Improving a minibinder against a flavodoxin-like protein

The target is a flavodoxin-like domain-containing protein from Eubacteriales: MNILILYSSRYGATEKCAQFIMEGLKGKADITNLNETEPGDIDRYDIILLGGGIYAGKLQNNITRFIKANEECLRSKKVGMFICCKEGDKVAEYIIANVPNWTINELFVLEHVGYEINLERMNRLEKFLMKSIFKIKENYSQLNHDSIDKIIKKINELSQ

The starting binder has 77 residues: NILGLSEKDKKILRKFLRKLKPKSKKKISLDSVFDEFEAQHDDLSPEAKAIIRFLRDNPPFLENNPDGFETFIKLLE

The two are predicted to dock like this:
Amino acid sequence: MNILILYSSRYGATEKCAQFIMEGLKGKADITNLNETEPGDIDRYDIILLGGGIYAGKLQNNITRFIKANEECLRSKKVGMFICCKEGDKVAEYIIANVPNWTINELFVLEHVGYEINLERMNRLEKFLMKSIFKIKENYSQLNHDSIDKIIKKINELSQ
Amino acid sequence: NILGLSEKDKKILRKFLRKLKPKSKKKISLDSVFDEFEAQHDDLSPEAKAIIRFLRDNPPFLENNPDGFETFIKLLE
Repeated sequence: MNILILYSSRYGATEKCAQFIMEGLKGKADITNLNETEPGDIDRYDIILLGGGIYAGKLQNNITRFIKANEECLRSKKVGMFICCKEGDKVAEYIIANVPNWTINELFVLEHVGYEINLERMNRLEKFLMKSIFKIKENYSQLNHDSIDKIIKKINELSQ
Repeated sequence: NILGLSEKDKKILRKFLRKLKPKSKKKISLDSVFDEFEAQHDDLSPEAKAIIRFLRDNPPFLENNPDGFETFIKLLE
């Protein structure tokens, strides 16, 4: 089975999760960051794992645009999602608001994989607010490795 | 004005920051507070909108930092 891990990463947390998942897979997977490049012909893949973060209370727009633009193709495939955000109990709410209903009902996995602050990846305004106003001067990483491992297990089971 | 905000935007943001400032531990969804605010103030500058997005994206760290909210309110005075 051909596997694509397609993610969008603003602060690097989603990218790190995507790399952990790829490293745990028994088979080969292609990996693409939508912030840097477009995926090629996605029709060749059997399993597509989508990864994104929540910004301003919404799933990253390039992920939602990708889903809408490729809806017919994706419906014939095994689609899963992982979400990087602080509030794991809101993941279903964010997905319902931002993606077609068939996506929600047909995902082989939907997991909250945790959250990370990477100050080096923030713009000047964000750094100023974090460091000078809120006195958050250090990176933070709280990734949910149990959720990451669950995704790996499900993909390895599907790709057998 | 290091944030590039108009006096109008400063007034609006100060009111909003006071509304957001933690008083006690409660588990109310802040998304509805942000949604209502953005609907009432659709003419905010890009700079003000970026601040709202930052607050929305980082609530667990900000909710435990009432001194940061006070510092921000004072900066906007």

The site includes a greasy helical stretch of the target (L125 to F134), strand residues Y115 and I117, and loops bearing R10, Y11, Y55, A56 and K86. Every effect below comes from comparing computed structures of the complex, so neither structures nor outcomes are measured. Each trial modifies the working design, the best one so far.

1. Q: Does T to R at position 71, in helix 4, make the binder weaker? A: No, it is predicted to be stronger, and R71 stays. Threonine only packs against target I133. Arginine keeps that contact, reaches target K135 and hydrogen-bonds to the I133 backbone, which apparently outweighs bringing two positive charges together.

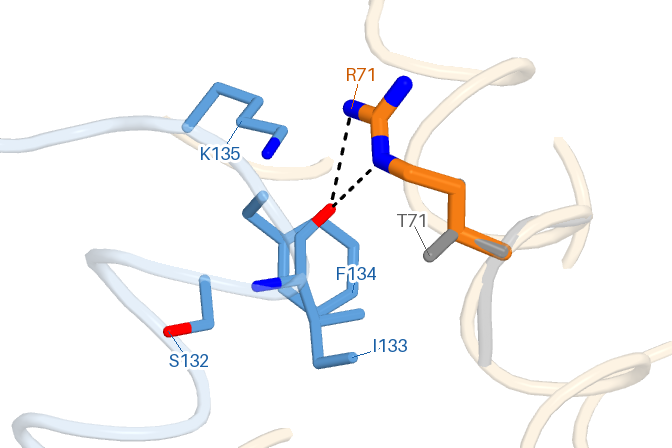
T to R at position 71 near target I133 and K135, with the old binder overlaid on the new pose, the old side chain gray, the new orange and target residues blue. Throughout, dashed lines are the polar contacts of just the one model drawn; the description keeps to bonds found in a majority of the models.

2. Q: How does I to M at position 2, in the opening loop, affect binding strength? A: Predicted strength is about the same, so I2 remains. Both side chains rest on target F128, which seems content with either hydrophobic partner.

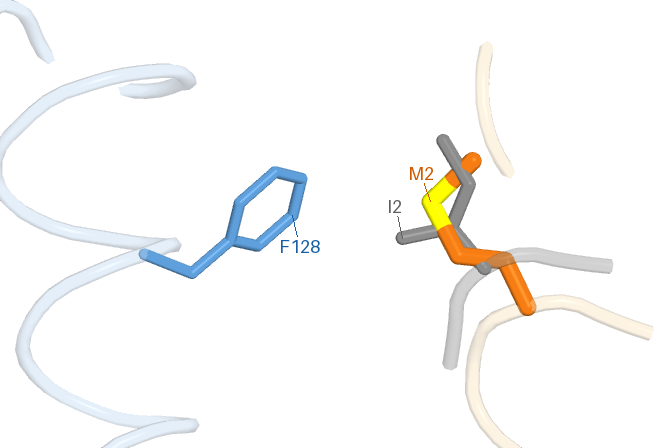
I to M at position 2, beside target F128.

3. Q: Is D to A at position 31, in helix 2, helpful, harmful or neutral? A: Helpful in the model, and A31 is kept. Aspartate contacts target Q60 and N61. Alanine instead packs on target K58 and makes a backbone-to-backbone hydrogen bond with target A56, while binder D35 switches its salt bridge from target R65 to K58. The smaller residue probably lets the helix settle against this loop.

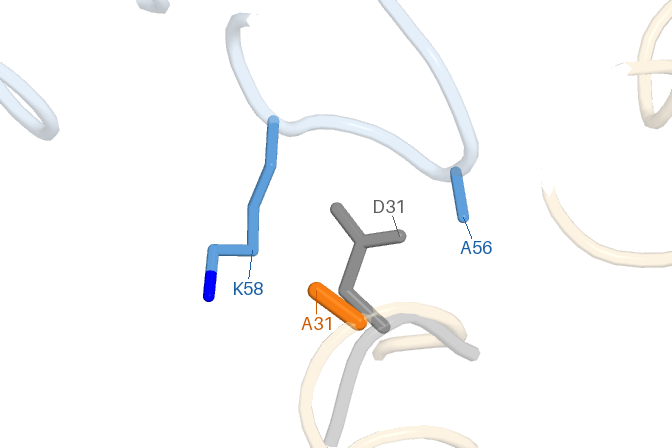
D to A at position 31 near target A56 and K58, with the old binder overlaid on the new pose.

4. Q: Is the variant with D to S at position 57, in helix 3, predicted to bind better? A: No, comparably, and D57 stays. Serine trades a salt bridge to target R10 for a hydrogen bond, and touches target Y11 rather than Y55. Either polar partner seems to satisfy R10.

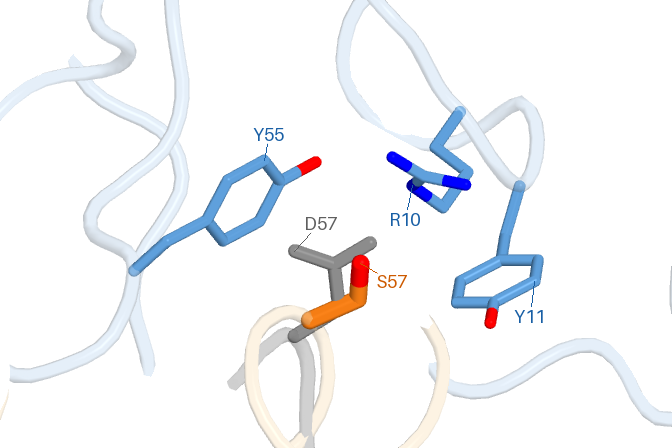
D to S at position 57, with target R10, Y11 and Y55.

5. Q: What does P to L at position 60, in helix 3, do to binding? A: It weakens predicted binding and is discarded. Proline lies against target K86, whereas leucine reaches target Y115 and I117, and binder N58 loses target M130. The added bulk may disturb how the helix sits.

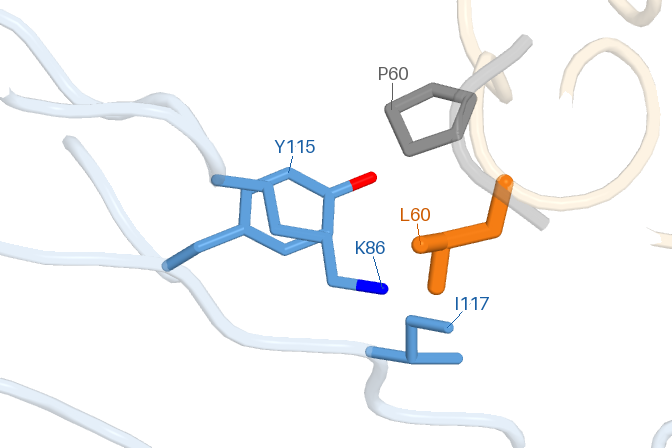
P to L at position 60, with target K86, Y115 and I117.

6. Q: Does V in place of R at position 56, in helix 3, weaken the binder? A: Yes, according to the prediction, so R56 remains. Both residues merely graze target Y55 and A56. The cost may be indirect, since binder A31 loses its backbone bond to target A56.

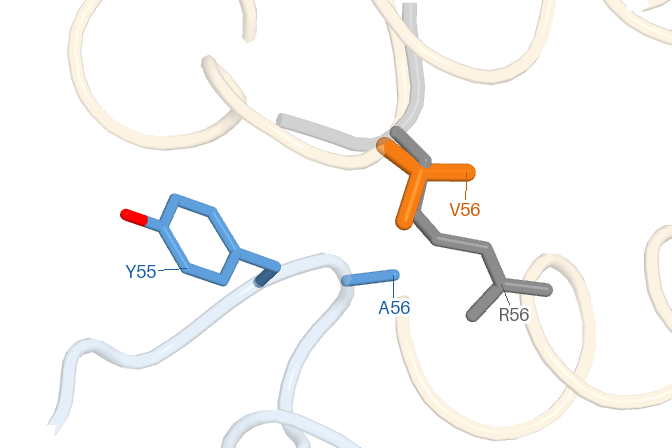
R to V at position 56, near target Y55 and A56.

7. Q: What is the impact of P to S at position 59 with N to D at position 64, both in helix 3? A: Predicted strength increases, and both carry forward. Serine touches target Y55 and A56 less than proline does, and position 64 has no stable contact either way. However, backbone hydrogen bonds appear from binder D57 to target Y115 and from binder P60 to target K86. The helix may sit better, though neither substitution can be credited alone.

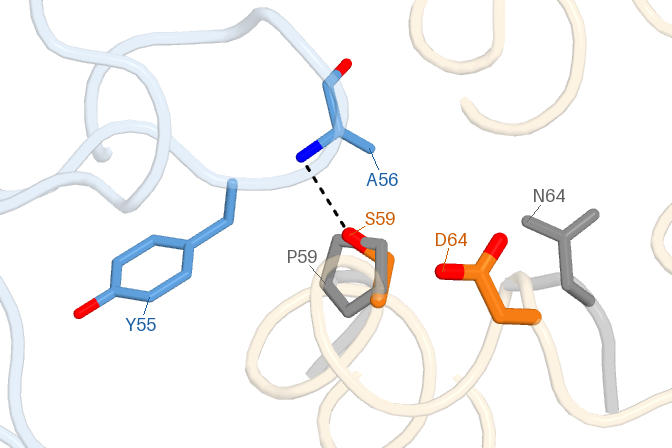
P to S at position 59 and N to D at position 64, with target Y55 and A56.

8. Q: Do N to I at position 58 (helix 3) and F to W at position 72 (helix 4) help, hurt or neither? A: They hurt predicted binding and are dropped. Isoleucine gains target F134 but gives up asparagine's hydrogen bond to target Y11. Tryptophan keeps target L129 and I133 but loses F134, as does binder F54. Either substitution could be responsible.

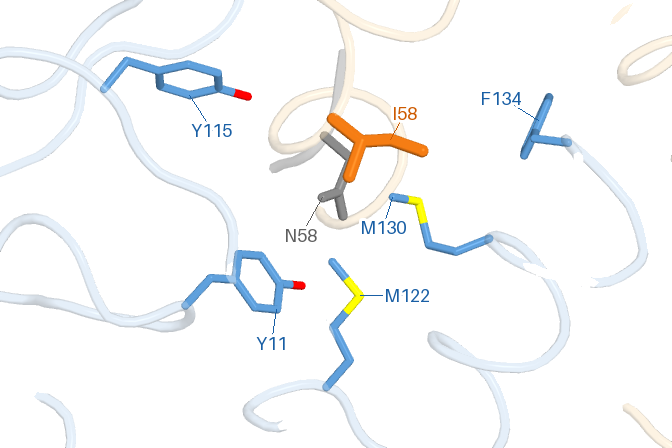
N to I at position 58, with target Y11, M122, M130 and F134.

9. Q: Is the binder predicted to be better with L to R at position 30 (helix 2), plus F to Y at 54, R to L at 56 and F to L at 61 (helix 3)? A: No, worse, and none is kept. The pose moves. Binder R30 pairs with target E87 but approaches positively charged K90. Y54 bonds to the target's E126 backbone while losing M130 and F134. L56 loses target Y55, and L61 exchanges target Y115 and Y140 for M130, F134 and I136. Disrupted aromatic packing is a plausible cause, but the effects cannot be separated.

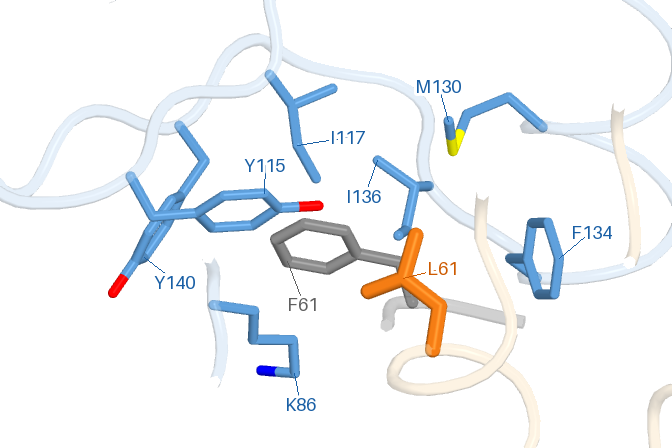
F to L at position 61, with target Y115, I117, M130, F134 and Y140.

10. Q: What does G to P at position 68, in helix 4, do to binding? A: Modelled binding weakens, so G68 stays. Glycine only brushes target I133 and F134. Proline presses on F134, but binder N58 loses target Y11 and M130, and binder D57 loses its backbone bond to target Y115. A larger residue here may nudge helix 3 out of place.

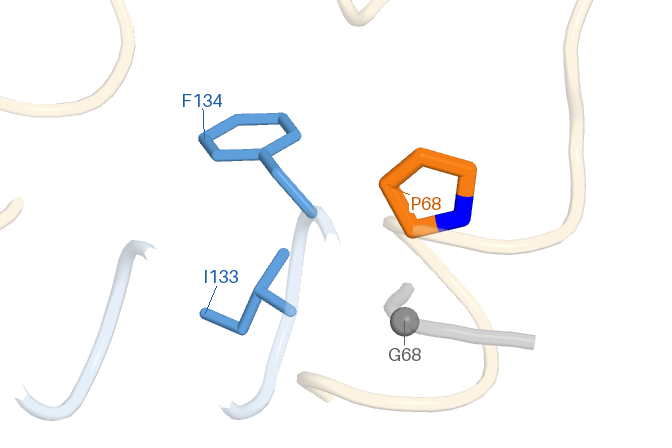
G to P at position 68, beside target I133 and F134.

11. Q: Does P to A at position 60 make a weaker binder? A: No, the prediction is stronger, and A60 is adopted. Both residues pack on target K86 and hydrogen-bond to it through the backbone, so contacts do not explain the gain. Alanine may suit the helix better than proline while avoiding leucine's bulk.

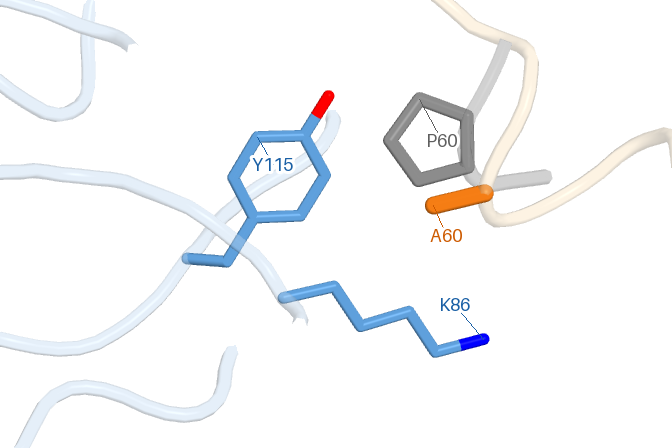
P to A at position 60, with target K86 and Y115.

12. Q: How does strength change with K to R at position 11 (helix 1), N to F at 58 and L to F at 62 (helix 3), and F to A at 72 (helix 4)? A: It is predicted to increase, and all four join the working design. Position 11 remains without a lasting target contact. Binder F58 gives up the hydrogen bond to target Y11 but packs across Y11, M122, M130 and F134, while binder D57 now bonds to Y11. F62 adds target I133 to its F134 contact, and A72 retains only I133. The new rings may compensate for the one removed, though this trial isolates none of them.

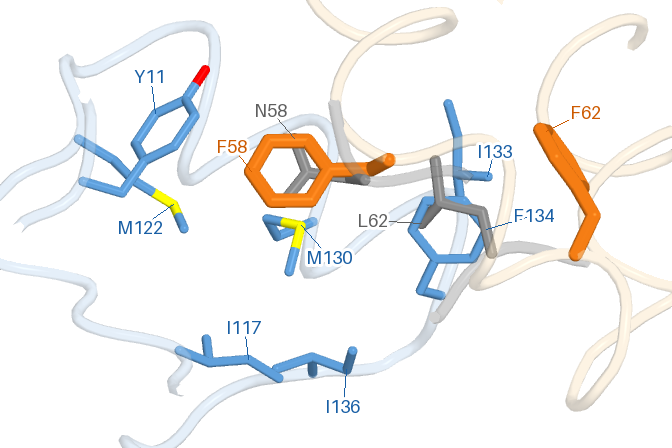
N to F at position 58 and L to F at position 62, with target Y11, M122, M130, I133 and F134.

13. Q: Is F to V at position 58 a help, a harm or neutral? A: A predicted harm, so F58 stays. Valine still touches target M130 and F134 but no longer reaches Y11 or M122. Binder F54 picks those up and loses F134. Valine appears too small to span this pocket.

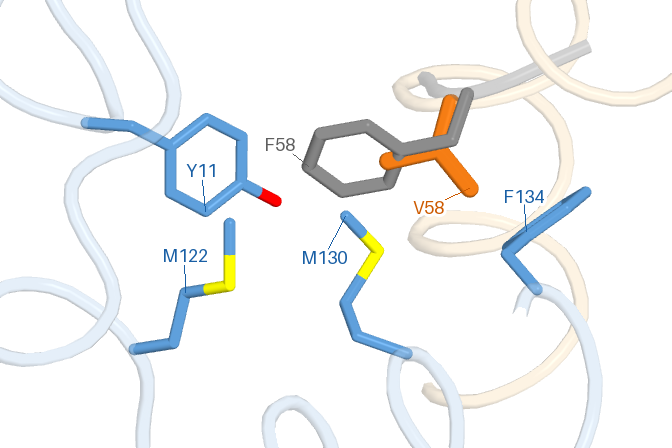
F to V at position 58, with target Y11, M122, M130 and F134.

14. Q: Is F to W at position 58 predicted to give the better binder? A: No, a comparable one, and F58 remains. Tryptophan contacts the same target residues, suggesting that either large ring fills the pocket.

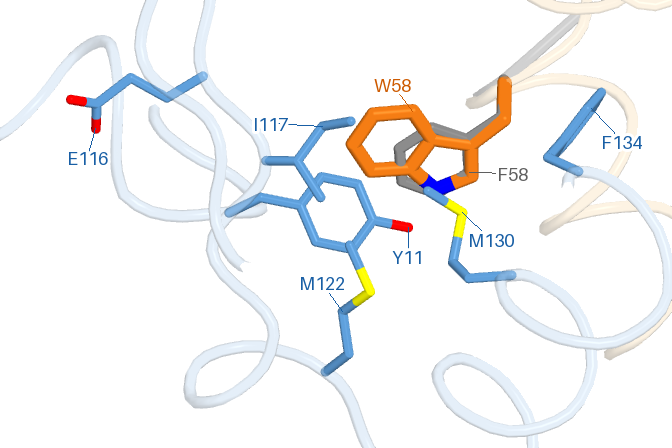
F to W at position 58, with target Y11, M122, M130 and F134.

15. Q: What do F to D at position 58 and R to F at position 71 do to binding? A: They greatly weaken predicted binding and are rejected. The model cannot place this variant reliably, so its contacts are unknown. Aspartate would put a charge in a greasy pocket, and phenylalanine cannot make arginine's hydrogen bonds to the target's S132 and I133 backbone. Either or both may be to blame.

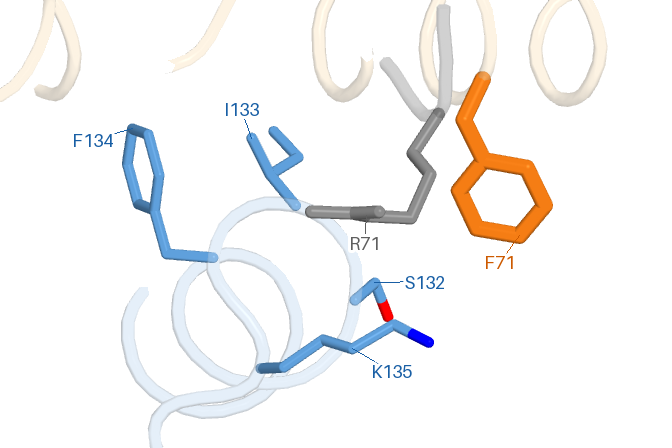
R to F at position 71 near target S132, I133 and K135, with the variant overlaid on the earlier design's pose.

16. Q: Do D to K at position 35 (helix 2) and G to D at position 68 weaken the binder? A: Yes, in the prediction, and neither is kept. Lysine forfeits the salt bridge to target K58. Aspartate, unlike glycine, lies against hydrophobic target F134, which binder N65 stops packing on. Both look unfavorable, but their shares are unknown.

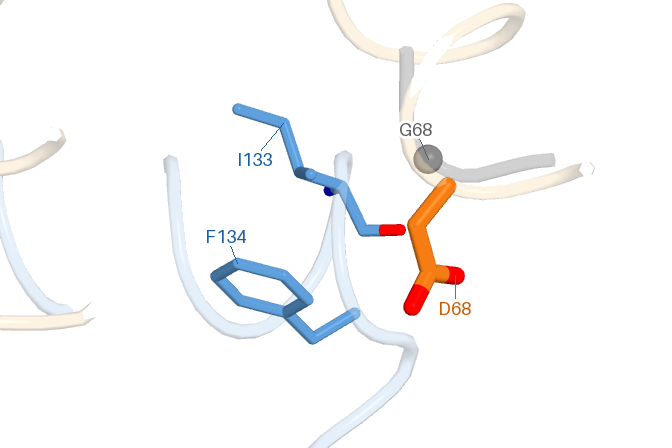
G to D at position 68, beside target I133 and F134.

The best design comes from trial 12, has a confidently modelled interface and is predicted to bind far better than the start: NILGLSEKDKRILRKFLRKLKPKSKKKISLASVFDEFEAQHDDLSPEAKAIIRFLRDFSAFFEDNPDGFERAIKLLE

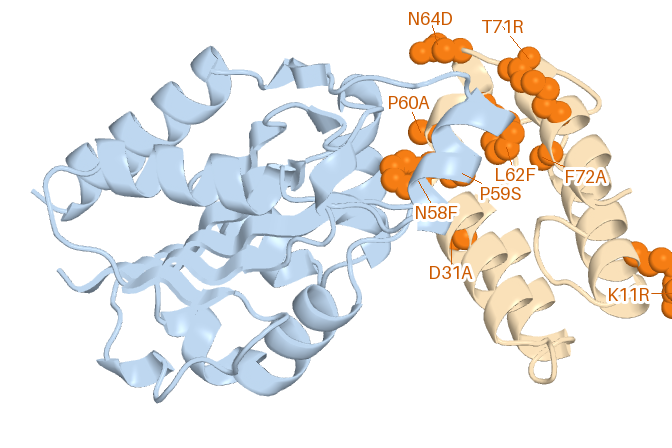
The final complex, with the target pale blue, the binder pale orange and side chains that differ from the start as orange spheres.

The predictions favor an aromatic face on the binder's helix 3, with F54, F58, F61 and F62 gathered around target F134 and its hydrophobic neighbors. The evidence is clearest at position 58, where F or W outperforms V. Around that core, they favor arginine at 71 to bond to the target backbone, alanine at 31 and 60, and a polar partner for target R10 at 57. Keeping R56 and G68 is also favored, as is, less certainly, D35 opposite target K58. They argue against bulk at 60, proline at 68 and, from combined substitutions only, negative charge against the hydrophobic patch.